Researcher: How does a nanobody grip a surface where greasy leucines and aromatic rings lie among charged and polar side chains? That is the problem posed by this site on a PqqD family protein from Bradyrhizobium.

The target sequence is: MALTTTVPQLISQQFDSEVVLANYQNGVYYNLDGSAAQIWLGLKANRTVEEIARALADTTGDDPASIAQAVQAFTDSMLAEGLIAEGTADARLETWAPVLSGAFVTPEFQRFDNLRELLLMDPVHDAGEEGWPLREPHDG

The starting nanobody is: EVKLVESGGGLVQPGGSLRLSCAASGSDVTPLLMGWYRQTPGKQRDLVADILYDGDTRYGDSVKGRFTISRDNTKNTVYLQMNSLKPEDTAVYYCYGKDLIRNRYWGQGTQVTVSS

The two are predicted to dock like this:
């Protein structure tokens, strides 16, 4: 079964070791961290559930059978929520490996229904010093 | 990193029209809120218009009914149609965007001058 992370009305953005997804058809966003983020990124890299589970077991040293069951269950929950779909697979990345710190944790996603509020609550003048680009060259 | 590129500014006579464009480019990031602010020397920046991912729009009071904001999500581009321009619309117009993790992006600004 070919899975895709390219879902209509769904966008994603990675931040550090986390992935944030937004479904702007219904105004819901999701946070994935740890193993959940890595499973998502593996699917985006066109790895199979089996490949992802194996890589996670190799990375963490935890029980492969338990990890395979958890990865499959999490994949099923993402399908049910519409975060991934059956369809044309994403482009396969030449290299991919999970990046985890610590032991394997059962993957879950956090769901929030306030995307509009999140985007509209920061008026420009109320941002103060943060209302303009704050990043400066540090090596300057 | 997202880069915002404005175009369409210039000199126009009172009563005229201009259309500003702002394209978001860079990494695979789609700003969910995009819009325009303007600033005249010595004053704070004012919201001109913004448009949310679902098409909802907001307008500043002084431009409502004269300006129309729209976006093309397939091109990550926002447009500002400015009609019935007045000398008080003279300002630097800044494109603005906010992405899913609340990073804020500003364009470098484009000058709009309404003068005889």
């Amino acid at each position: 079964m070919a899975l895709t992370t390219t879902v209509p009305q769904l966008i994603s953005q990675q931040f550090d070791s986390e992935v944030v997804l937004a479904n702007y058809q219904n105004g819901v966003y999701y946070n994935l961290d740890g193993s959940a983020a890595q499973i998502w990124l593996g699917l985006k890299a066109n790895r199979t559930v089996e490949e992802i589970a194996r890589a996670l077991a190799d990375t963490t040293g935890d029980d492969p059978a338990s990890i395979a069951q958890a990865v499959q269950a999490f994949t099923d929950s993402m399908l049910a929520e519409g975060l991934i779909a059956e369809g044309t697979a994403d482009a396969r990345l030449e290299t991919w490996a999970p990046v985890l710190s610590g032991a394997f944790v059962t993957p879950e996603f956090q769901r929030f229904d306030n995307l509009r509020e999140l985007l509209l609550m920061d008026p420009v003048h109320d941002a103060g010093e943060e209302g303009w680009p704050l990043r400066e060259p540090h090596d300057g | 990193e997202v880069k915002l590129v404005e175009s369409g500014g210039g000199l126009v006579q009172p009563g005229g029209s201009l259309r500003l464009s702002c394209a978001a480019s860079g990494s695979d990031v789609t700003p969910l809120l995009m819009g325009w602010y303007r600033q005249t020397p010595g004053k704070q920046r004012d919201l001109v218009a913004d448009i949310l991912y679902d098409g909802d729009t907001r307008y500043g009071d002084s431009v409502k009914g004269r300006f129309t904001i729209s976006r093309d999500n397939t091109k990550n581009t926002v447009y500002l149609q400015m009609n019935s321009l007045k000398p008080e619309d003279t300002a630097v117009y800044y494109c603005y965007g906010k992405d899913l993790i609340r990073n804020r992006y500003w364009g470098q600004g484009t000058q709009v001058t309404v003068s005889s």

Modeller: The site joins a helical stretch, including the target's Leu115, Arg116, Leu119 and Leu120, to strands bearing Ile11 and Gln13 and loops bearing Tyr24 and Val124. Numbering runs sequentially along each chain, with no antibody scheme. All structures and outcomes here are computed, and none has experimental support.

Researcher: Each mutant is made from the current lead and compared with it, beginning with the starting nanobody. What does glycine in place of Asp99, in CDR3, do?

Modeller: It is predicted to diminish binding. Asp99 hydrogen-bonds to the target's Gln13 and rests against it, while the mutant has no reliable placement. Glycine removes that polar side chain and may also loosen the loop. Asp99 stays.

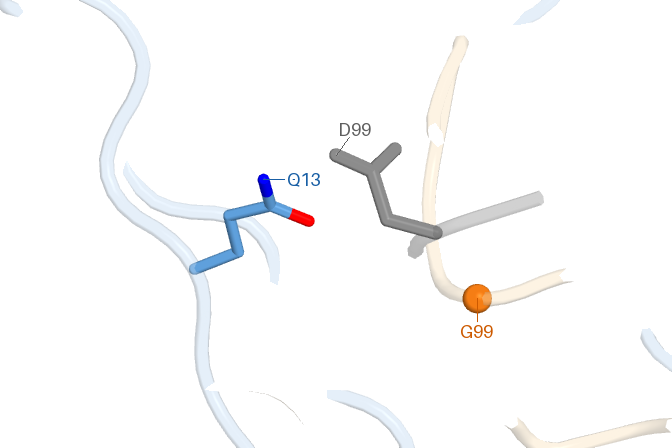
Glycine in place of Asp99 near the target's Gln13, with the old side chain gray, the new residue orange and target residues blue. These views use one predicted model apiece and draw its polar contacts as dashes; some don't hold up in repeat predictions, and the text doesn't count them.

Researcher: And methionine in place of Tyr53, in CDR2?

Modeller: Predicted binding is improved, making this the current lead. Tyrosine lies against the target's Tyr24, Leu115 and Leu119, whereas methionine keeps only Tyr24. The nanobody shifts, and its Asp56 stops packing against the target's Arg116. Lost contacts don't explain a gain, though a flexible chain may fit more easily than a rigid ring.

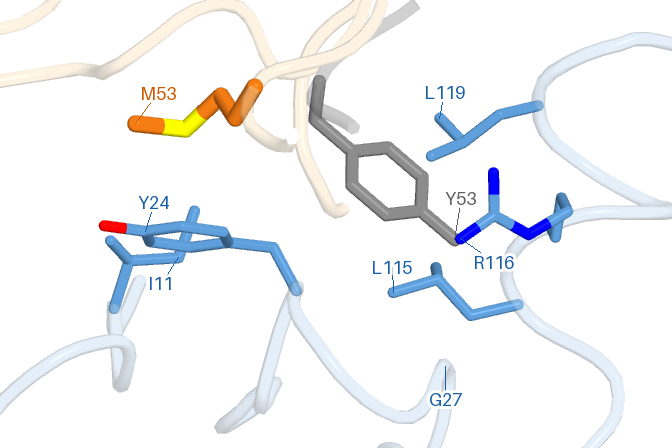
Methionine in place of Tyr53, with the target's Tyr24, Leu115 and Leu119.

Researcher: What about tyrosine in place of Lys98 with histidine in place of Arg104, both in CDR3?

Modeller: The pair is predicted to destabilize the complex greatly and is dropped. Lys98 hydrogen-bonds to the backbone of the target's Leu119 and Met121, and Arg104 leans on its Pro123. The mutant finds no dependable pose. A ring probably cannot reproduce lysine's reach to the backbone, but either mutation could be responsible.

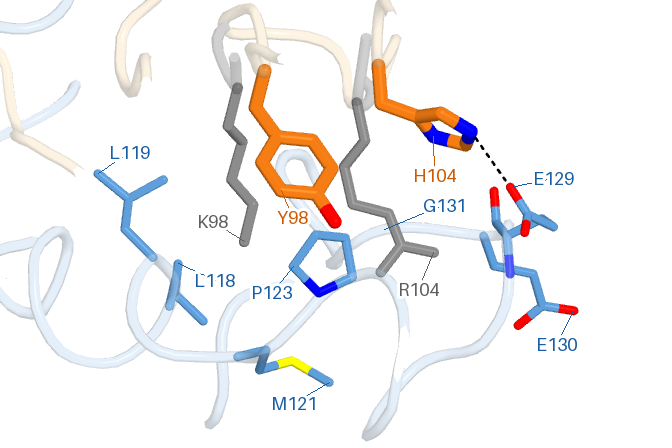
Tyrosine in place of Lys98 and histidine in place of Arg104, with the target's Leu119, Met121 and Pro123.

Researcher: In CDR1, how does phenylalanine in place of Leu33 fare?

Modeller: The calculation disfavors it, so leucine remains. Both side chains touch the target's Leu120, but the pose moves. The binder's Leu52 loses the target's Arg116 and Leu119, and the binder's Tyr96 loses Pro123. The larger ring seems to displace its neighbors.

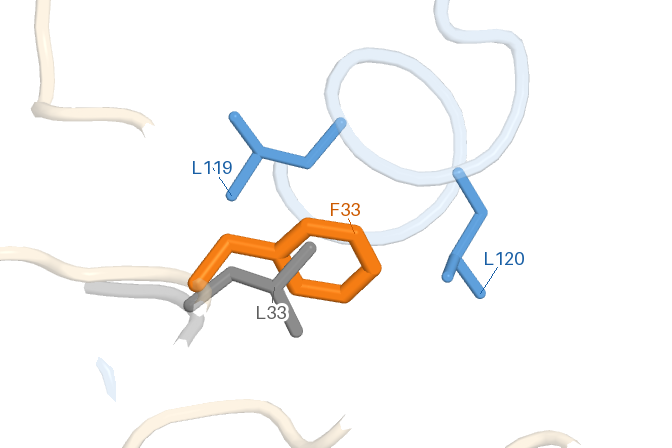
Phenylalanine in place of Leu33, with the target's Leu119 and Leu120.

Researcher: What happens with leucine in place of Arg102, in CDR3?

Modeller: Predicted binding is essentially unchanged, and the current lead keeps arginine. Leucine preserves the contact with the target's Leu118 and adds Leu119, while the binder's Leu100 reaches the target's Leu115. The charge appears dispensable, yet the extra nonpolar contact brings no clear gain.

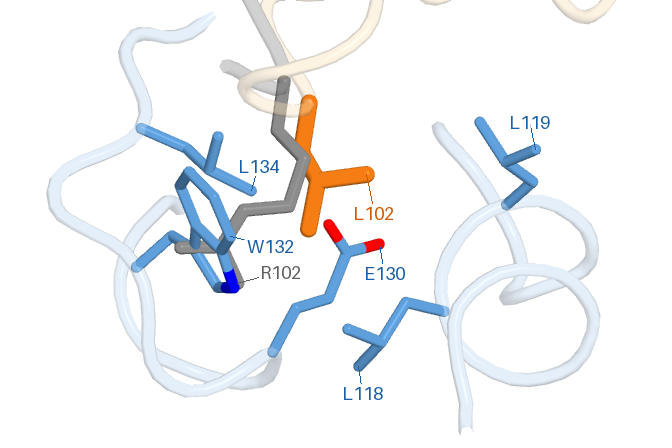
Leucine in place of Arg102, with the target's Leu118 and Leu119.

Researcher: Take asparagine in place of Asp54 and glutamate in place of Asp56, both in CDR2.

Modeller: Together they are predicted to boost binding, and both are carried forward. Previously, both aspartates form salt bridges with the target's Arg116. Now Glu56 keeps its bridge and also packs against that arginine, while Asn54 lies on the target's Tyr24 and Gln25. The pose shifts, and the binder's Leu52 leaves Arg116. One longer acid may suffice for the arginine, freeing the neutral amide for another patch, though the contributions can't be separated.

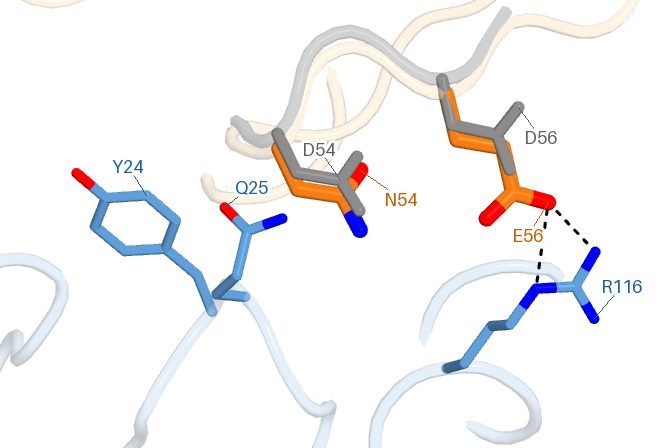
Asparagine in place of Asp54 and glutamate in place of Asp56, with the target's Tyr24, Gln25 and Arg116.

Researcher: How about proline in place of Leu32, in CDR1, with glutamine in place of Arg104?

Modeller: The calculation favors this mutant, which becomes the current lead. Proline retains leucine's contacts with the target's Ile11 and Leu119, and the binder's Met53 gains Ile11. Gln104 has no persistent partner, where arginine touches the target's Pro123. CDR3 also gives up some contacts, including Lys98's hydrogen bond to the backbone of the target's Leu118. Proline may stiffen CDR1 or leave room for Met53, but neither mutation can take sole credit.

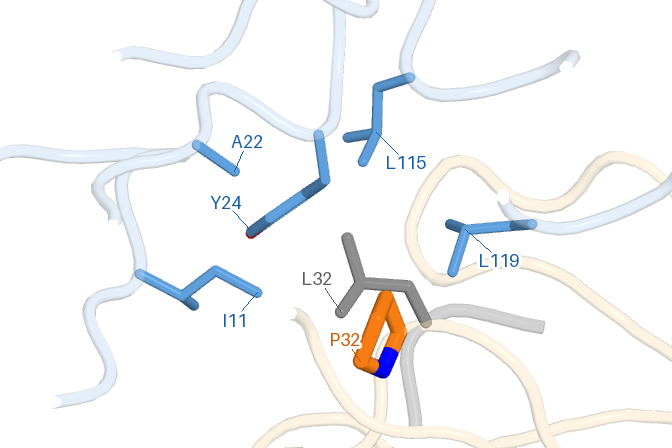
Proline in place of Leu32, with the target's Ile11, Tyr24 and Leu119.

Researcher: What follows from phenylalanine in place of Leu52, in CDR2?

Modeller: Predicted binding is reduced, so Leu52 is retained. Leucine nestles against the target's Leu119 and Leu120, but the ring meets Tyr24 and Leu115 instead. In the shifted pose, the binder's Arg58 also loses Leu120, although its Ile101 regains the target's Gln13. Shape seems to matter here as well as greasiness.

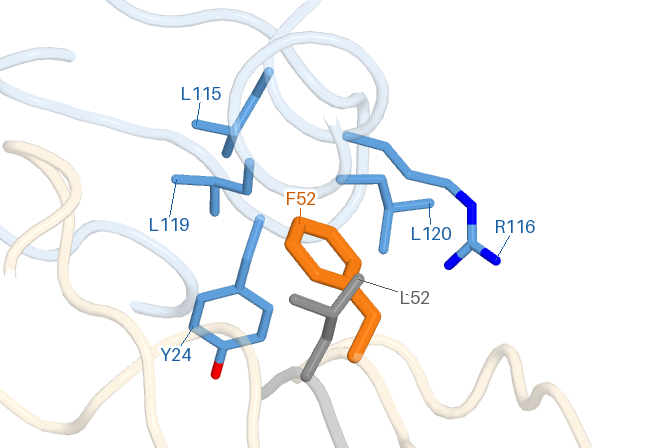
Phenylalanine in place of Leu52, with the target's Tyr24, Leu115, Leu119 and Leu120.

Researcher: And aspartate in place of Glu56 with asparagine in place of Asp99?

Modeller: That is predicted to be very damaging, and neither is kept. The current lead pairs Glu56 with the target's Arg116 and Asp99 with its Gln13, while the mutant cannot be placed with confidence. Asparagine can still hydrogen-bond, so the missing charge may matter, as may the shorter reach at position 56.

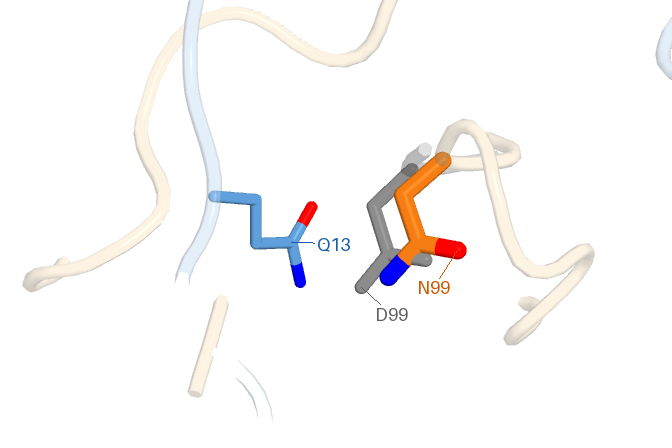
Asparagine in place of Asp99, overlaid on the current lead's pose beside the target's Gln13.

Researcher: Suppose we have tyrosine in place of Met53 and aspartate in place of Glu56?

Modeller: Predicted binding is sharply reduced, and the current lead stands. Tyrosine keeps the target's Tyr24 and trades Ile11 for Leu115 and Leu119. Aspartate keeps the salt bridge to Arg116 but not the packing. As the pose shifts, the binder's Pro32 moves from Ile11 to Tyr24, and its Asn54 loses Tyr24 and Gln25. These starting residues apparently suit the revised loops poorly, despite some new contacts elsewhere.

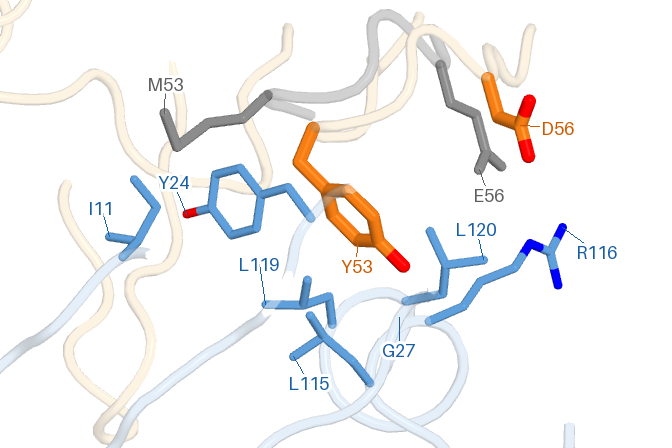
Tyrosine in place of Met53 and aspartate in place of Glu56, with the target's Ile11, Tyr24, Leu115, Arg116 and Leu119.

Researcher: What of glutamine in place of Asp99 and serine in place of Leu100, in CDR3?

Modeller: The calculation strongly disfavors them, and both are discarded. Leu100 lies among the target's Ile11, Ser12, Gln13, Val20 and Ala22, with a backbone hydrogen bond to Gln13. No credible pose emerges for the mutant. Small, polar serine would probably leave that patch unfilled, though Asp99's grip on Gln13 is altered too.

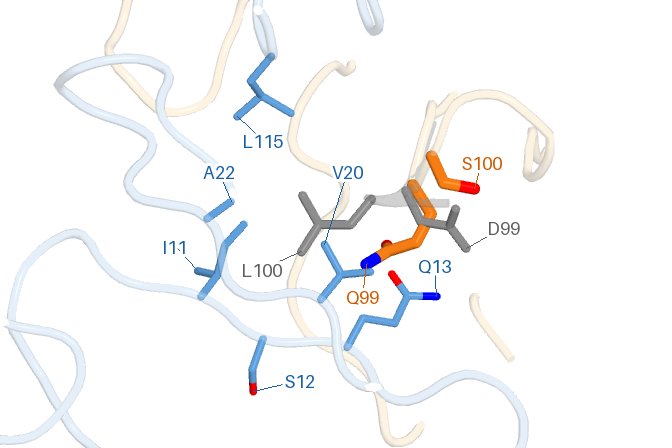
Glutamine in place of Asp99 and serine in place of Leu100, overlaid on the current lead's pose with the target's Ile11, Gln13, Val20 and Ala22.

Researcher: How does histidine in place of Asn54 do?

Modeller: It is predicted to diminish binding greatly, so asparagine stays. The amide sits against the target's Tyr24 and Gln25, whereas histidine only grazes Tyr24. The pose moves, bringing the binder's Ile101 onto the target's Gln13. This lone mutation suggests that a compact amide fits the loop better than a ring.

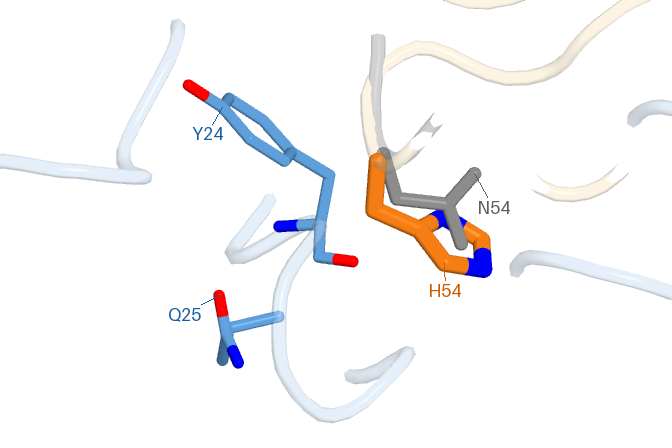
Histidine in place of Asn54, with the target's Tyr24 and Gln25.

Researcher: Consider phenylalanine in place of Pro32 with tryptophan in place of Leu100.

Modeller: They are predicted to destabilize the complex severely and are set aside. Pro32 touches the target's Ile11 and Leu119, and Leu100 also borders Ile11. The mutant's placement is uncertain. Large rings converging on this patch could crowd it, but either alone might be the cause.

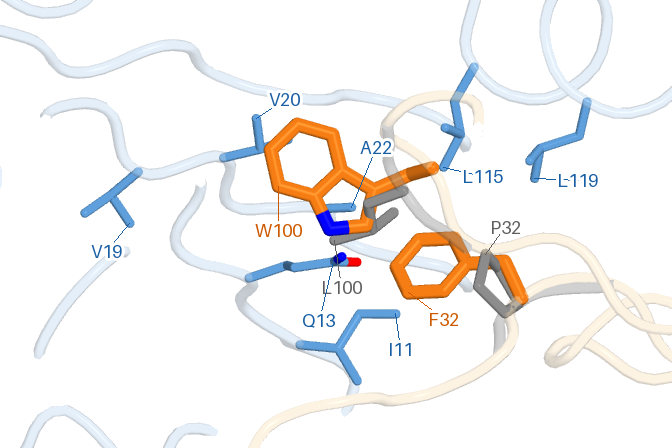
Phenylalanine in place of Pro32 and tryptophan in place of Leu100, overlaid on the current lead's pose with the target's Ile11, Val20 and Leu119.

Researcher: What about tyrosine in place of Asp28, in CDR1, with serine in place of Asp99?

Modeller: Predicted binding is much reduced, with no convincing pose, and the current lead is kept. Asp28 only brushes the target's Ser12, while Asp99 hydrogen-bonds to its Gln13. The glycine mutant makes losing Asp99 the likelier cause, without clearing the tyrosine.

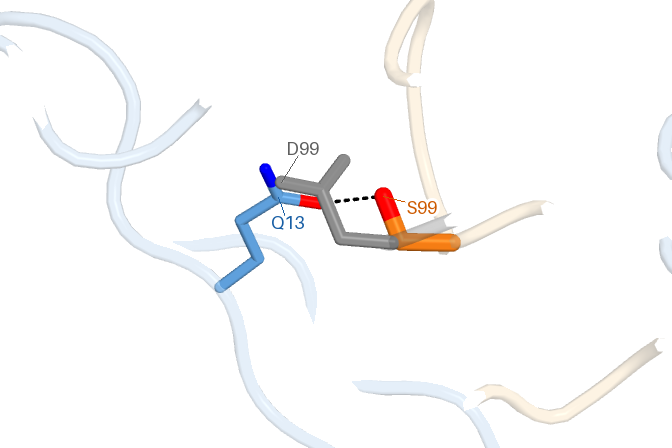
Serine in place of Asp99, with the target's Gln13.

Researcher: And threonine in place of Lys98 with glutamate in place of Asp99?

Modeller: This combination is predicted to be highly damaging and goes no further. The hydrogen bonds to the target's Leu119 backbone and Gln13 vanish, leaving only glancing contacts. In the new pose, the binder's Asp50 forms a salt bridge with the target's Arg116, but the binder's Leu52 leaves Leu119 and Leu120. Threonine is probably too short, and glutamate may be too long despite keeping the charge.

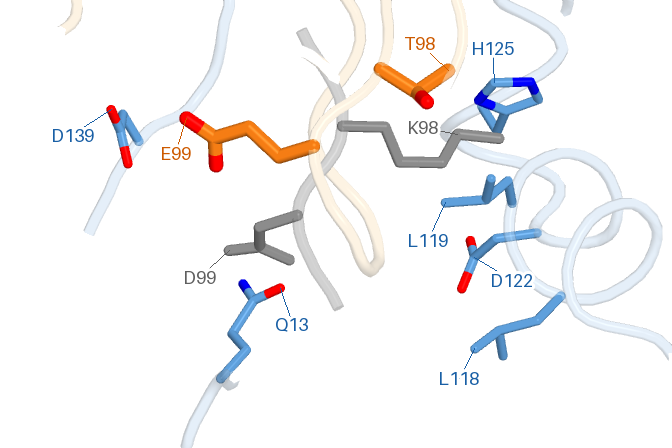
Threonine in place of Lys98 and glutamate in place of Asp99, with the target's Gln13 and Leu119.

Researcher: What comes of threonine in place of Tyr96 with leucine in place of Arg102, both in CDR3?

Modeller: The pair is predicted to be advantageous and enters the current lead. Neither tyrosine nor threonine at position 96 has a lasting target contact, and leucine, like arginine, touches the target's Leu118. The pose adjusts, and the binder's framework Tyr37 gains the target's Val124. Leu102 alone makes little predicted difference in an earlier lead, so the smaller Thr96 may help the framework settle, but that remains an inference.

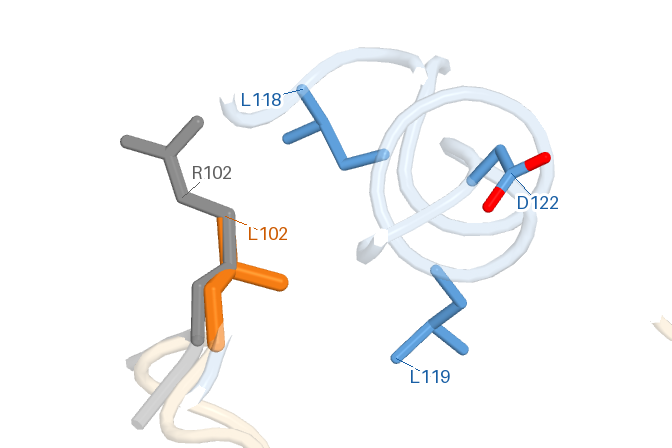
Leucine in place of Arg102, with the target's Leu118, Leu119 and Asp122.

Researcher: How do glycine in place of Asp50 and threonine in place of Met53 fare in CDR2?

Modeller: They are heavily disfavored by the calculation and are not adopted. Asp50 hardly reaches the target's Leu120, while Met53 spans its Ile11 and Tyr24. The mutant has no trustworthy pose. Threonine may be too short for that span, or glycine may unsettle the loop's base.

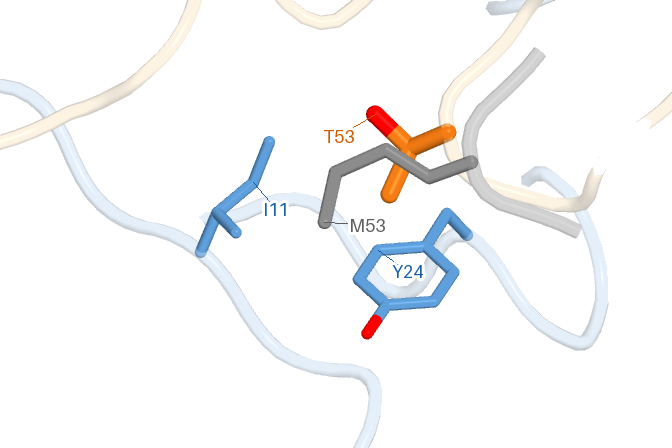
Threonine in place of Met53, with the target's Ile11 and Tyr24.

Researcher: And isoleucine in place of Pro32 with lysine in place of Leu102?

Modeller: Predicted binding is greatly reduced, leaving the current lead as it is. Isoleucine keeps the target's Ile11 and Leu119 and adds Tyr24, but lysine scarcely meets Leu118. The binder's Leu33 loses Leu119 and its Leu100 loses Leu115, although its Asp46 gains a hydrogen bond to the target's His125. Looser packing on the helical stretch is a plausible cause. Charge alone is a poor explanation, since arginine serves at position 102 in earlier leads.

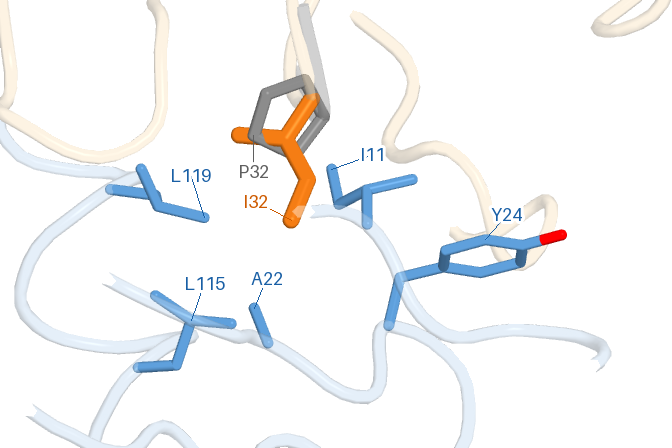
Isoleucine in place of Pro32, with the target's Ile11, Tyr24 and Leu119.

Researcher: Which design is best overall?

Modeller: The one carrying Pro32, Met53, Asn54, Glu56, Thr96, Leu102 and Gln104. Its predicted binding is far better than the starting nanobody's, and its interface is modelled with confidence.

Its sequence is: EVKLVESGGGLVQPGGSLRLSCAASGSDVTPPLMGWYRQTPGKQRDLVADILMNGETRYGDSVKGRFTISRDNTKNTVYLQMNSLKPEDTAVYYCTGKDLILNQYWGQGTQVTVSS

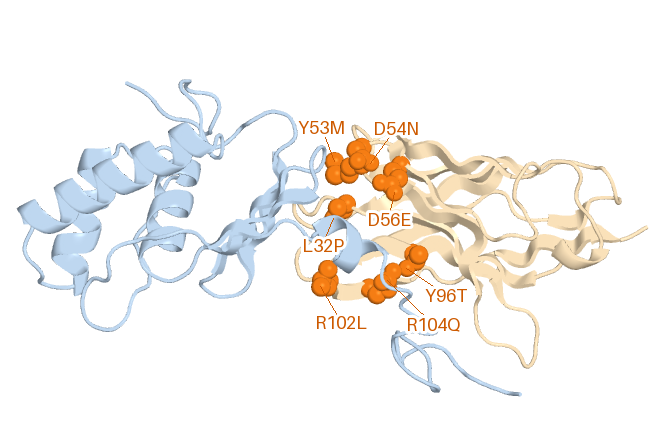
The final complex, with the target pale blue, the binder pale orange and side chains that differ from the start as orange spheres.

Researcher: So what does this target want from a binder?

Modeller: The predictions favor modestly sized nonpolar side chains framed by well-placed polar ones. The binder's Leu33 and Leu52 cover the target's Leu119 and Leu120, Pro32 and Met53 meet its Ile11, and Leu100 fills the patch around its Val20 and Ala22. Position 102 accepts leucine or arginine against the target's Leu118.

Among the binder's polar residues, they favor Asp99 for Gln13, long Lys98 for the backbone of Leu119 and Met121, Glu56 for Arg116, and compact Asn54 for Tyr24 and Gln25. The binder's framework Tyr37, Gln44 and Trp106 line the target's loop around Val124, though no mutant tests them.

The calculations argue against rings at binder positions 33, 52 and 54, and prefer methionine to tyrosine at 53. Every mutant replacing Lys98, Asp99 or Leu100 is also disfavored, though mostly with a second mutation present. Added bulk or an extra contact is best avoided when it pulls neighboring residues off their partners.